The site on this target, the divalent-cation tolerance protein CutA from the Bacteroidota/Chlorobiota group, posed a problem of polarity. Its helices and loops were rich in glutamate and asparagine, with a few aromatic and aliphatic side chains between them. An antibody covering such a surface has to compensate for the water it strips from those polar groups. All structures and outcomes here were computed, and no affinity was measured.

Target sequence: MEKNQDLQIVFVTTNHYENASMMARNIISEQLAACCSVVPNVTSFYNWEEKLIENNEYMMIIKTTAEKLNDLENRIQQLHEYEIPEIIAIPASSVSLSYLNWMNRVLPSNDNNL

Starting antibody Fv: VH: DVQLQESGPSLVKPSQTLSLTCSVTGDSVTRQKWSWIRKFPGNRLEYMGYVQSSRNNVYNPSLKSRISITRDTSKNQYYLDLNSVTTEDTATYYCANFMGYYWGQGTLVTVSA VL: DIVLTQSPATLSVTPGNSVSLSCRASQSVNMNVHWYQQKSHESPRLLIKYANTLSSGIPSRFSGSGSGTDFTLSINSVETEDFGMYFCQQLYSPVHTFGGGTKLEIK

The predicted pose of the binder on its target:
Amino acid sequence: MEKNQDLQIVFVTTNHYENASMMARNIISEQLAACCSVVPNVTSFYNWEEKLIENNEYMMIIKTTAEKLNDLENRIQQLHEYEIPEIIAIPASSVSLSYLNWMNRVLPSNDNNL
Amino acid sequence: DVQLQESGPSLVKPSQTLSLTCSVTGDSVTRQKWSWIRKFPGNRLEYMGYVQSSRNNVYNPSLKSRISITRDTSKNQYYLDLNSVTTEDTATYYCANFMGYYWGQGTLVTVSA
Amino acid sequence: DIVLTQSPATLSVTPGNSVSLSCRASQSVNMNVHWYQQKSHESPRLLIKYANTLSSGIPSRFSGSGSGTDFTLSINSVETEDFGMYFCQQLYSPVHTFGGGTKLEIK
Repeated sequence: MEKNQDLQIVFVTTNHYENASMMARNIISEQLAACCSVVPNVTSFYNWEEKLIENNEYMMIIKTTAEKLNDLENRIQQLHEYEIPEIIAIPASSVSLSYLNWMNRVLPSNDNNL
Repeated sequence: DVQLQESGPSLVKPSQTLSLTCSVTGDSVTRQKWSWIRKFPGNRLEYMGYVQSSRNNVYNPSLKSRISITRDTSKNQYYLDLNSVTTEDTATYYCANFMGYYWGQGTLVTVSA
Repeated sequence: DIVLTQSPATLSVTPGNSVSLSCRASQSVNMNVHWYQQKSHESPRLLIKYANTLSSGIPSRFSGSGSGTDFTLSINSVETEDFGMYFCQQLYSPVHTFGGGTKLEIK
């Protein structure tokens, strides 16, 4: 396992598979993320306007780099139907070397354009 | 379920402001992005824009500074204001959610002297 | 602006036959295309989401395909209630745009 300085895991929820799939296709093709997994059957509980809401949703698990985070968020906000979508990033502490090499190949740094 | 209904005048004089209301039931006007779309005579659809609170509204550049879309959370409504109208603004106006799942039944607005 | 060009402008078909309607985008919109049906005096009705996903309550004789710039709405075995206008919409850019429409009419 390699200590990671740059890998970010981003969680986004949405209400339909096709919305998650659409956002995934856009962010991958636009090189804002290296990988996006979609987890079905997520039950979300939250308060909205003082009412407890229970929603069945889809969770996107997005793998990207810190340099891409702001552009990724802006793009998800443009595409997402929710006024306030859940978008949360956490850093990965370590990553396998082969996966890191793959990520760097498919998602090159903007400075290097490789 | 979610329902949208347009209301407002059916006749507006040139140079005046066209003002329409969309009443939303079955969802909060604060949970989604909400749009206005119009259909001209001849069946051409034009996306006018949508309202949101945490970011700037998105407007069709062809409408530039003439358009304003606002909302009132206490009434669960959102609004269209289109300034300085001409006869070319005669159309059926629809409110719809951002993704196009829900549409109002539409209201014809005629701009005529 | 992303321009959507629909063809043909009018399509005449005998009920029971199958048809395909075309929507071409001026630049890639990935799969961010919706298809709508609009009959006289009605609001648009969402048929297909994101190029290929059938909207809830829409008959399975409708289907969509395509990505990038070329998109197709297919209707297998057209029924008399299917006649009317069909529009594509791109949702790729912040300002959405619609195609000019295809009128589906009885032959």

Numbering is sequential along each chain, with no antibody scheme applied. Binder residues are marked heavy-chain or light-chain, and their contact partners all belong to the target. Each candidate was built on the running best and compared with it.

## Candidate 1

Heavy-chain Q32V replaced a CDR-H1 glutamine that only grazed the target's Glu81 and Glu83. Predicted affinity rose, and this became the running best. The valine packed against Glu81 and Tyr82, and heavy-chain Lys33 also settled against Glu81. A nonpolar group may have suited this spot, although shifts in neighboring contacts left the cause uncertain.

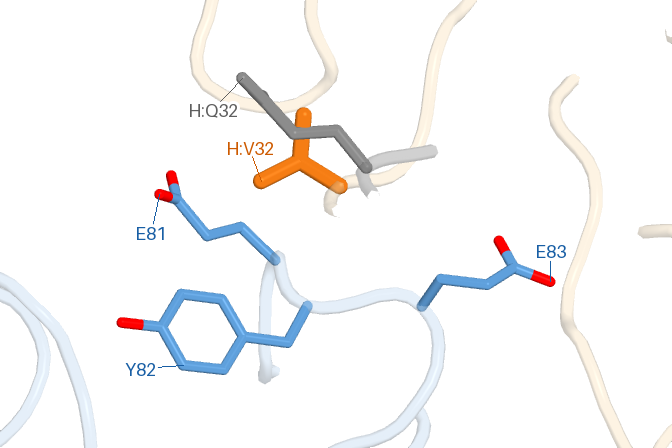
Heavy-chain Q32V beside Glu81, Tyr82 and Glu83, with the old side chain gray, the new one orange and target residues blue. In every panel, a dashed line is a polar contact in that particular model; the text counts only contacts that most of the models share.

## Candidate 2

Heavy-chain R31N + K33N removed two CDR-H1 positive charges. Both residues made backbone-to-backbone hydrogen bonds with the target's Glu81–Glu83 loop, and the lysine also bonded to the backbone of Gln77 and His80. The pair was computed to be unfavorable. Both asparagines found backbone partners, but the Gln77 bond disappeared, as did CDR-H1's bonds to Glu49. Losing positive charge near an acidic loop may have contributed.

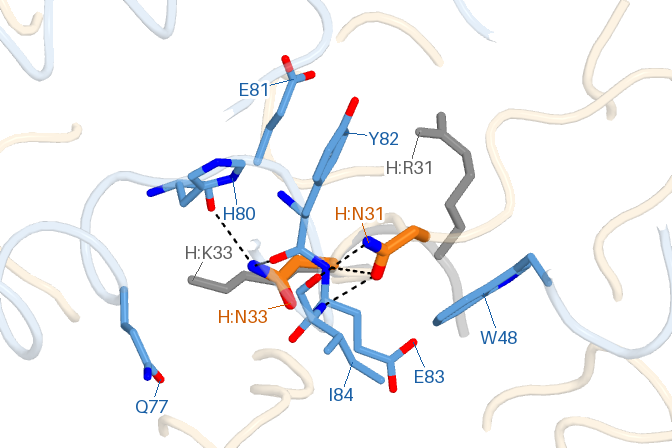
Heavy-chain R31N + K33N with target Trp48, Gln77 and His80 through Ile84.

## Candidate 3

Heavy-chain V32L + M99P altered the valine against Glu81 and Tyr82 and a CDR-H3 methionine against Glu81. Predicted affinity held steady, so the running best stayed. Leucine and proline kept those contacts, suggesting that other nonpolar shapes could serve.

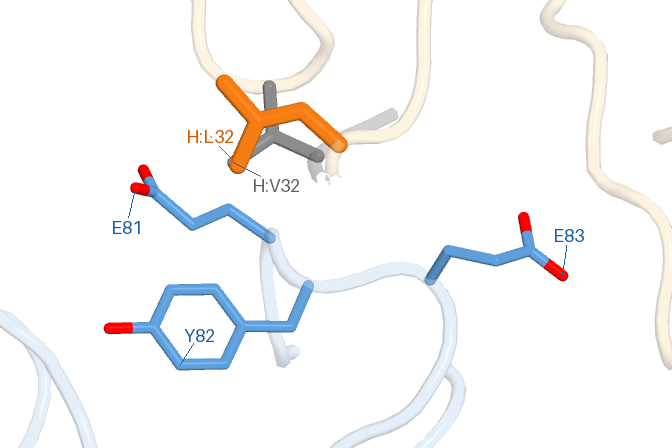
Heavy-chain V32L near target Glu81, Tyr82 and Glu83.

## Candidate 4

Heavy-chain K33N + light-chain P94T changed the lysine bonded to the backbone of Gln77 and His80, and a CDR-L3 proline resting on Gln78. Predicted affinity fell sharply. Threonine still touched Gln78, while asparagine again failed to bond to Gln77 or pack on Glu81. Two setbacks sharing K33N pointed toward the lysine's reach and charge, though neither isolated it.

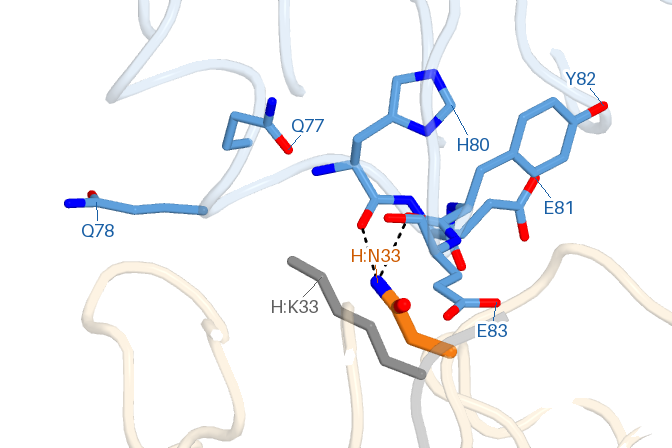
Heavy-chain K33N with target Gln77, Gln78 and His80 through Glu83.

## Candidate 5

Heavy-chain S53G + light-chain P94W exchanged a CDR-H2 serine, whose backbone bonded to Glu83, and the proline on Gln78. The result was computed to be neutral and was not kept. Glycine preserved the bond, which needed no side chain. Tryptophan found no stable partner, so the Gln78 contact appeared dispensable.

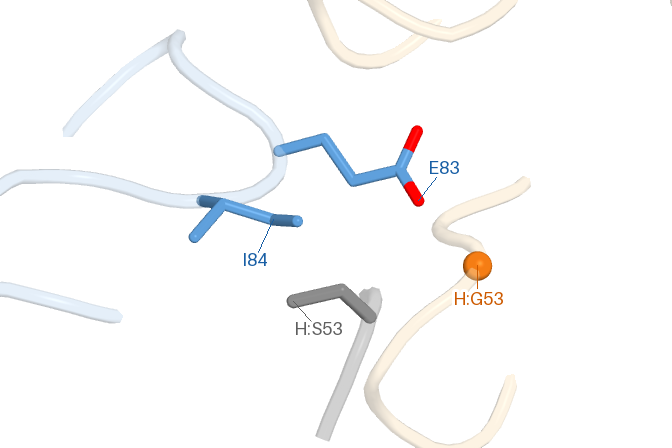
Heavy-chain S53G beside target Glu83 and Ile84.

## Candidate 6

Heavy-chain Y50A + light-chain Y92D removed two tyrosines. The first, in CDR-H2, brushed Gln78; the second, in CDR-L3, packed and hydrogen-bonded with Glu30 and used its backbone to bond with Arg75. Predicted affinity fell. Alanine made no lasting contact. Aspartate gained a salt bridge to Arg75 and a bond to Asn26, but sat close to Glu30, where repulsion may have offset those gains.

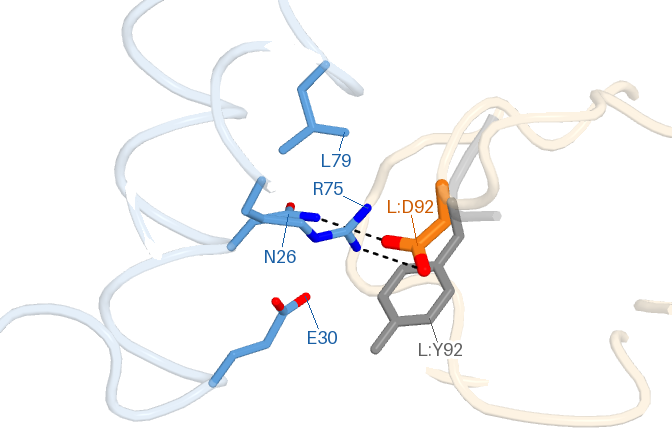
Light-chain Y92D among target Asn26, Glu30, Arg75 and Leu79.

## Candidate 7

Heavy-chain Y101S + light-chain Y92V shrank a CDR-H3 tyrosine lying loosely by His16, Glu18, Asn19 and Glu81, along with the tyrosine on Glu30. This combination was computed to be unfavorable. Serine lost touch with the target, and valine retained only the backbone bond to Arg75. Reduced aromatic bulk at either position could have been responsible.

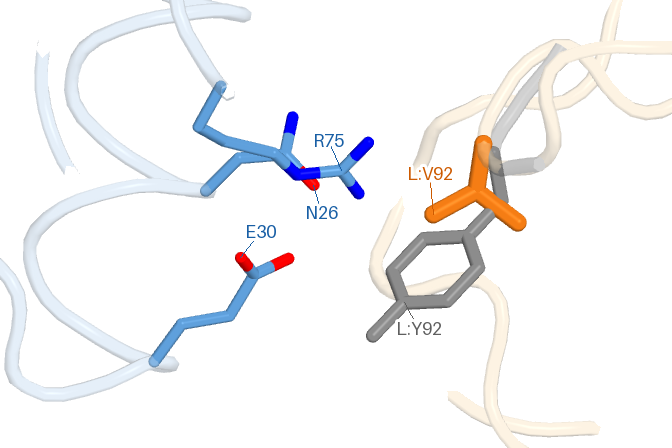
Light-chain Y92V with target Asn26, Glu30 and Arg75.

## Candidate 8

Heavy-chain V32Q + light-chain M31Y reversed the valine packed on Glu81 and Tyr82 and replaced a CDR-L1 methionine against Arg25. Predicted affinity barely moved, and the valine stayed in the running best. Glutamine again made only glancing contact, while tyrosine packed on Arg25. New light-chain contacts with Asn19, Arg25 and Asn26 may have compensated for the reversal.

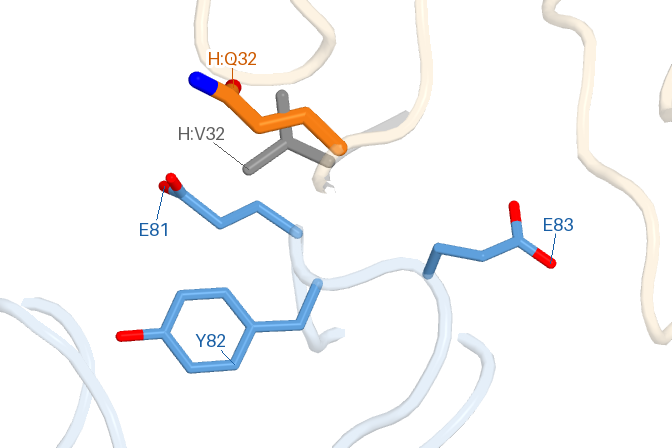
Heavy-chain V32Q near target Glu81, Tyr82 and Glu83.

## Candidate 9

Heavy-chain S28T + V32P changed a CDR-H1 serine bonded to Glu49 and the same valine. The pair was computed to make little difference and was set aside. Both new residues scarcely met the target, but heavy-chain Val29 picked up Tyr46, Ile53 and Asn55. The loop seemed to trade one set of contacts for another.

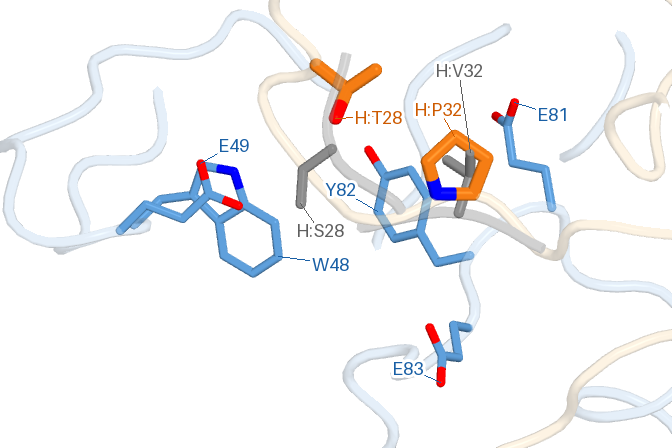
Heavy-chain S28T + V32P with target Trp48, Glu49 and Glu81 through Glu83.

## Candidate 10

Heavy-chain S28N + light-chain N32D replaced the serine bonded to Glu49 and a CDR-L1 asparagine that packed on Met22 and bonded to Asn26. Predicted affinity rose, and both changes entered the running best. Each hydrogen bond survived, while the Met22 packing was lost. A carboxylate might accept a stronger bond from Asn26, but the contacts did not explain the gain.

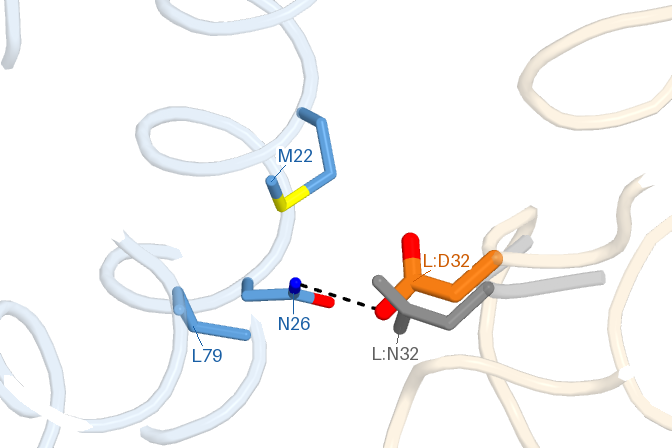
Light-chain N32D beside target Met22, Asn26 and Leu79.

## Candidate 11

Light-chain D32Q alone replaced the new aspartate bonded to Asn26. It was computed to be unfavorable. Glutamine kept the bond and added packing on Met22 and Asn26, so extra contact was not enough. The position seemingly preferred a short, charged acceptor.

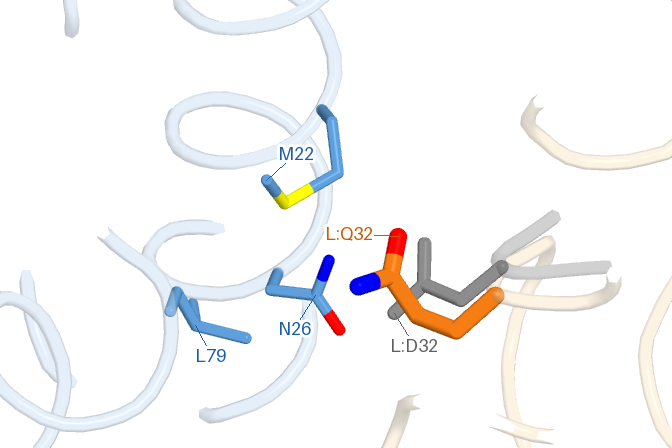
Light-chain D32Q with target Met22, Asn26 and Leu79.

## Candidate 12

Heavy-chain N28K put a positive charge in place of the asparagine bonded to Glu49. Predicted affinity was essentially unchanged, and the asparagine was retained. Lysine hardly reached Glu49 and formed no salt bridge, implying that the original bond was worth little.

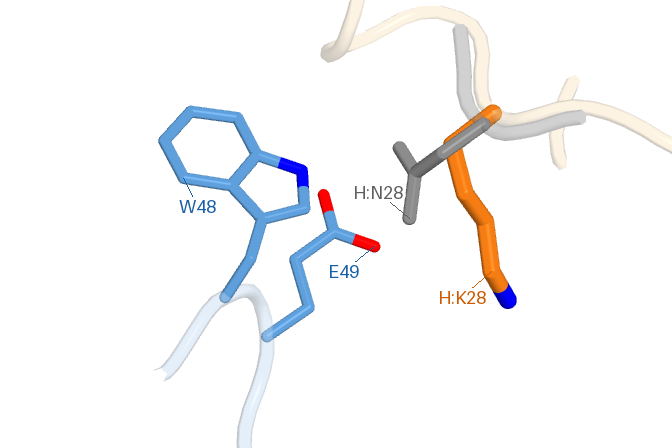
Heavy-chain N28K near target Trp48 and Glu49.

## Candidate 13

Heavy-chain N28S + M99S swapped that asparagine and the methionine packed on Glu81. The changes were computed to be neutral and were not adopted. The first serine bonded to Glu49, and the second only skimmed Glu81. This tolerance hinted that light-chain Asp32 had mattered more in candidate 10.

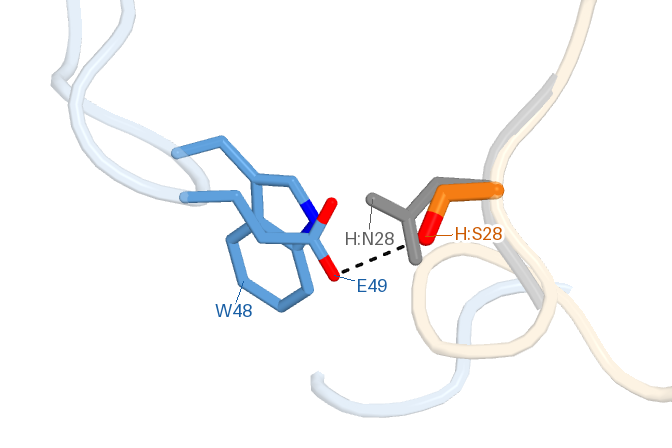
Heavy-chain N28S beside target Trp48 and Glu49.

## Candidate 14

Heavy-chain V32F + Y101W enlarged the valine, by then packed only on Glu81, and the loosely placed CDR-H3 tyrosine. Predicted affinity rose, making this the running best. Phenylalanine covered Glu81 and Tyr82, tryptophan packed on His16 and Glu18, and heavy-chain Gln52 gained a bond to the Glu83 backbone. The larger rings probably filled spare space, though their contributions could not be separated.

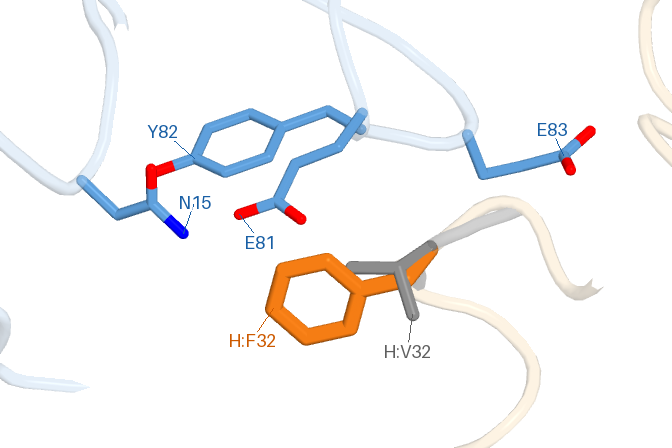
Heavy-chain V32F with target Asn15, Glu81, Tyr82 and Glu83.

## Candidate 15

Light-chain Y50F removed the hydroxyl from a CDR-L2 tyrosine that packed on Glu18 and Met22 and bonded to Asn19. Predicted affinity fell. The ring kept its packing, but the Asn19 bond vanished, as did several CDR-H2 bonds to Glu83. The hydroxyl may have helped position the whole Fv.

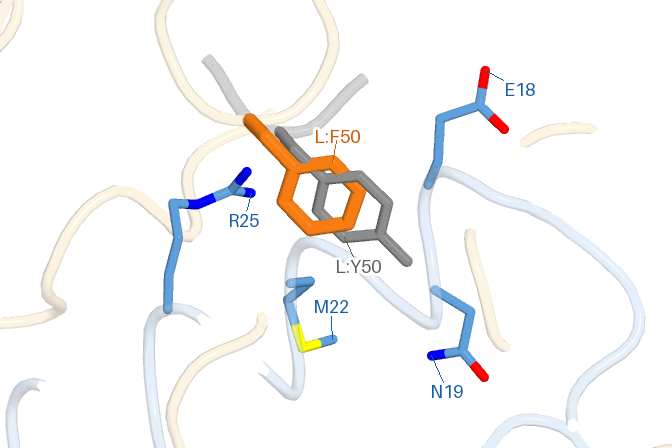
Light-chain Y50F among target Glu18, Asn19, Met22 and Arg25.

## Candidate 16

Light-chain Y92F made the same deletion in the tyrosine that packed and bonded with Glu30. Predicted affinity stayed level, and the running best kept tyrosine. Only the backbone bond to Arg75 remained, so the Glu30 contacts apparently contributed little.

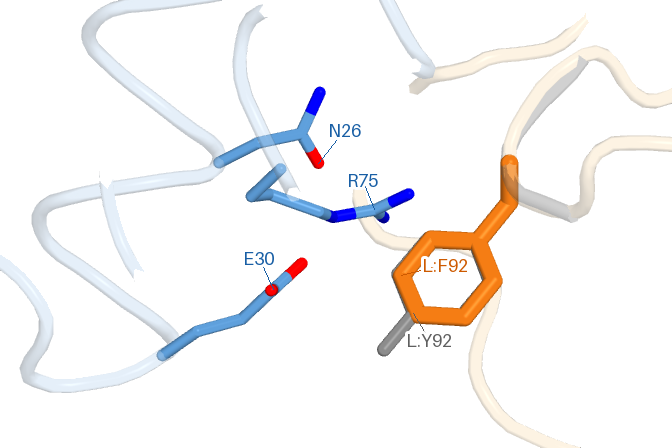
Light-chain Y92F with target Asn26, Glu30 and Arg75.

## Candidate 17

Light-chain M31E + D32N replaced the methionine on Arg25 and the aspartate bonded to Asn26, moving the negative charge by one position. This was computed to be strongly unfavorable. Glutamate lay against Met22 without forming a salt bridge to Arg25. Asparagine kept the Asn26 bond and packed on Met22, while heavy-chain Ser54 lost its bonds to Glu83. A charge beside a nonpolar side chain may have compounded the loss of aspartate.

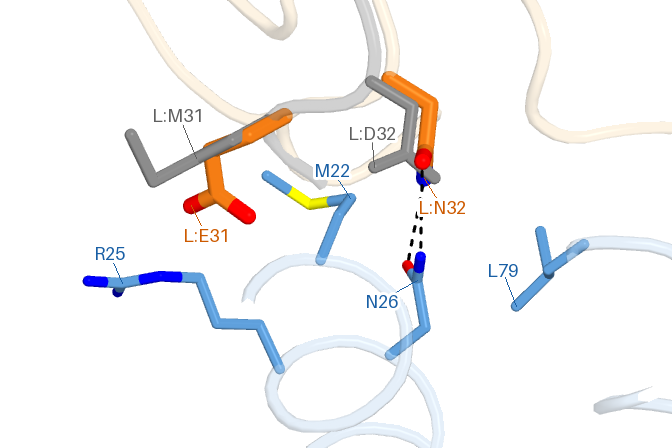
Light-chain M31E + D32N near target Met22, Arg25, Asn26 and Leu79.

## The resulting design

Candidate 14 was the overall best, with far higher predicted affinity than the start and a confidently modelled interface. It carried heavy-chain S28N + Q32F + Y101W and light-chain N32D.

Final sequences: VH: DVQLQESGPSLVKPSQTLSLTCSVTGDNVTRFKWSWIRKFPGNRLEYMGYVQSSRNNVYNPSLKSRISITRDTSKNQYYLDLNSVTTEDTATYYCANFMGWYWGQGTLVTVSA VL: DIVLTQSPATLSVTPGNSVSLSCRASQSVNMDVHWYQQKSHESPRLLIKYANTLSSGIPSRFSGSGSGTDFTLSINSVETEDFGMYFCQQLYSPVHTFGGGTKLEIK

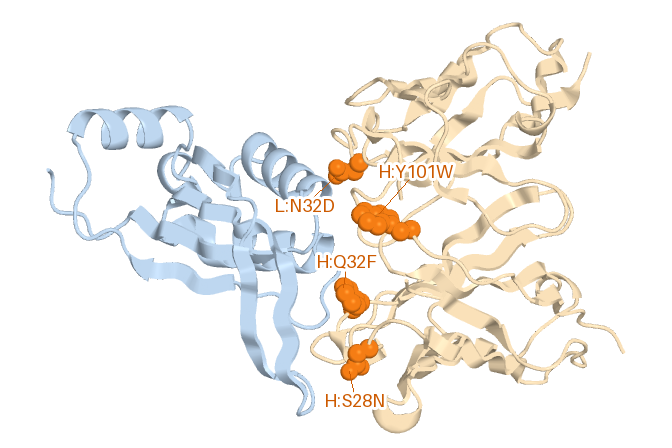
The final complex, with the target pale blue, the binder pale orange and side chains that differ from the start as orange spheres.

## What the target wanted

At the target's Gln77–Glu83 stretch, the predictions favored a long, positive heavy-chain Lys33, supported by backbone bonds from heavy-chain Arg31 and CDR-H2 and a salt bridge from framework heavy-chain Arg71 to Glu83. They also favored large rings at heavy-chain 32, over Glu81 and Tyr82, and heavy-chain 101, over His16 and Glu18, though these were introduced only together.

Along the target's Glu18–Asn26 helix, the best-supported preferences were light-chain Tyr50, with its hydroxyl at Asn19, and a short light-chain Asp32 facing Asn26. Heavy-chain 28, 53 and 99 and light-chain 94 appeared tolerant, and light-chain 92 accepted either tyrosine or phenylalanine.

The predictions argued against removing the light-chain Tyr50 hydroxyl or replacing light-chain Asp32 with an amide. On evidence from paired changes only, they also disfavored asparagine at heavy-chain 33, shrinking the rings at heavy-chain 101 and light-chain 92, and placing an acid at light-chain 31 or beside the target's Glu30.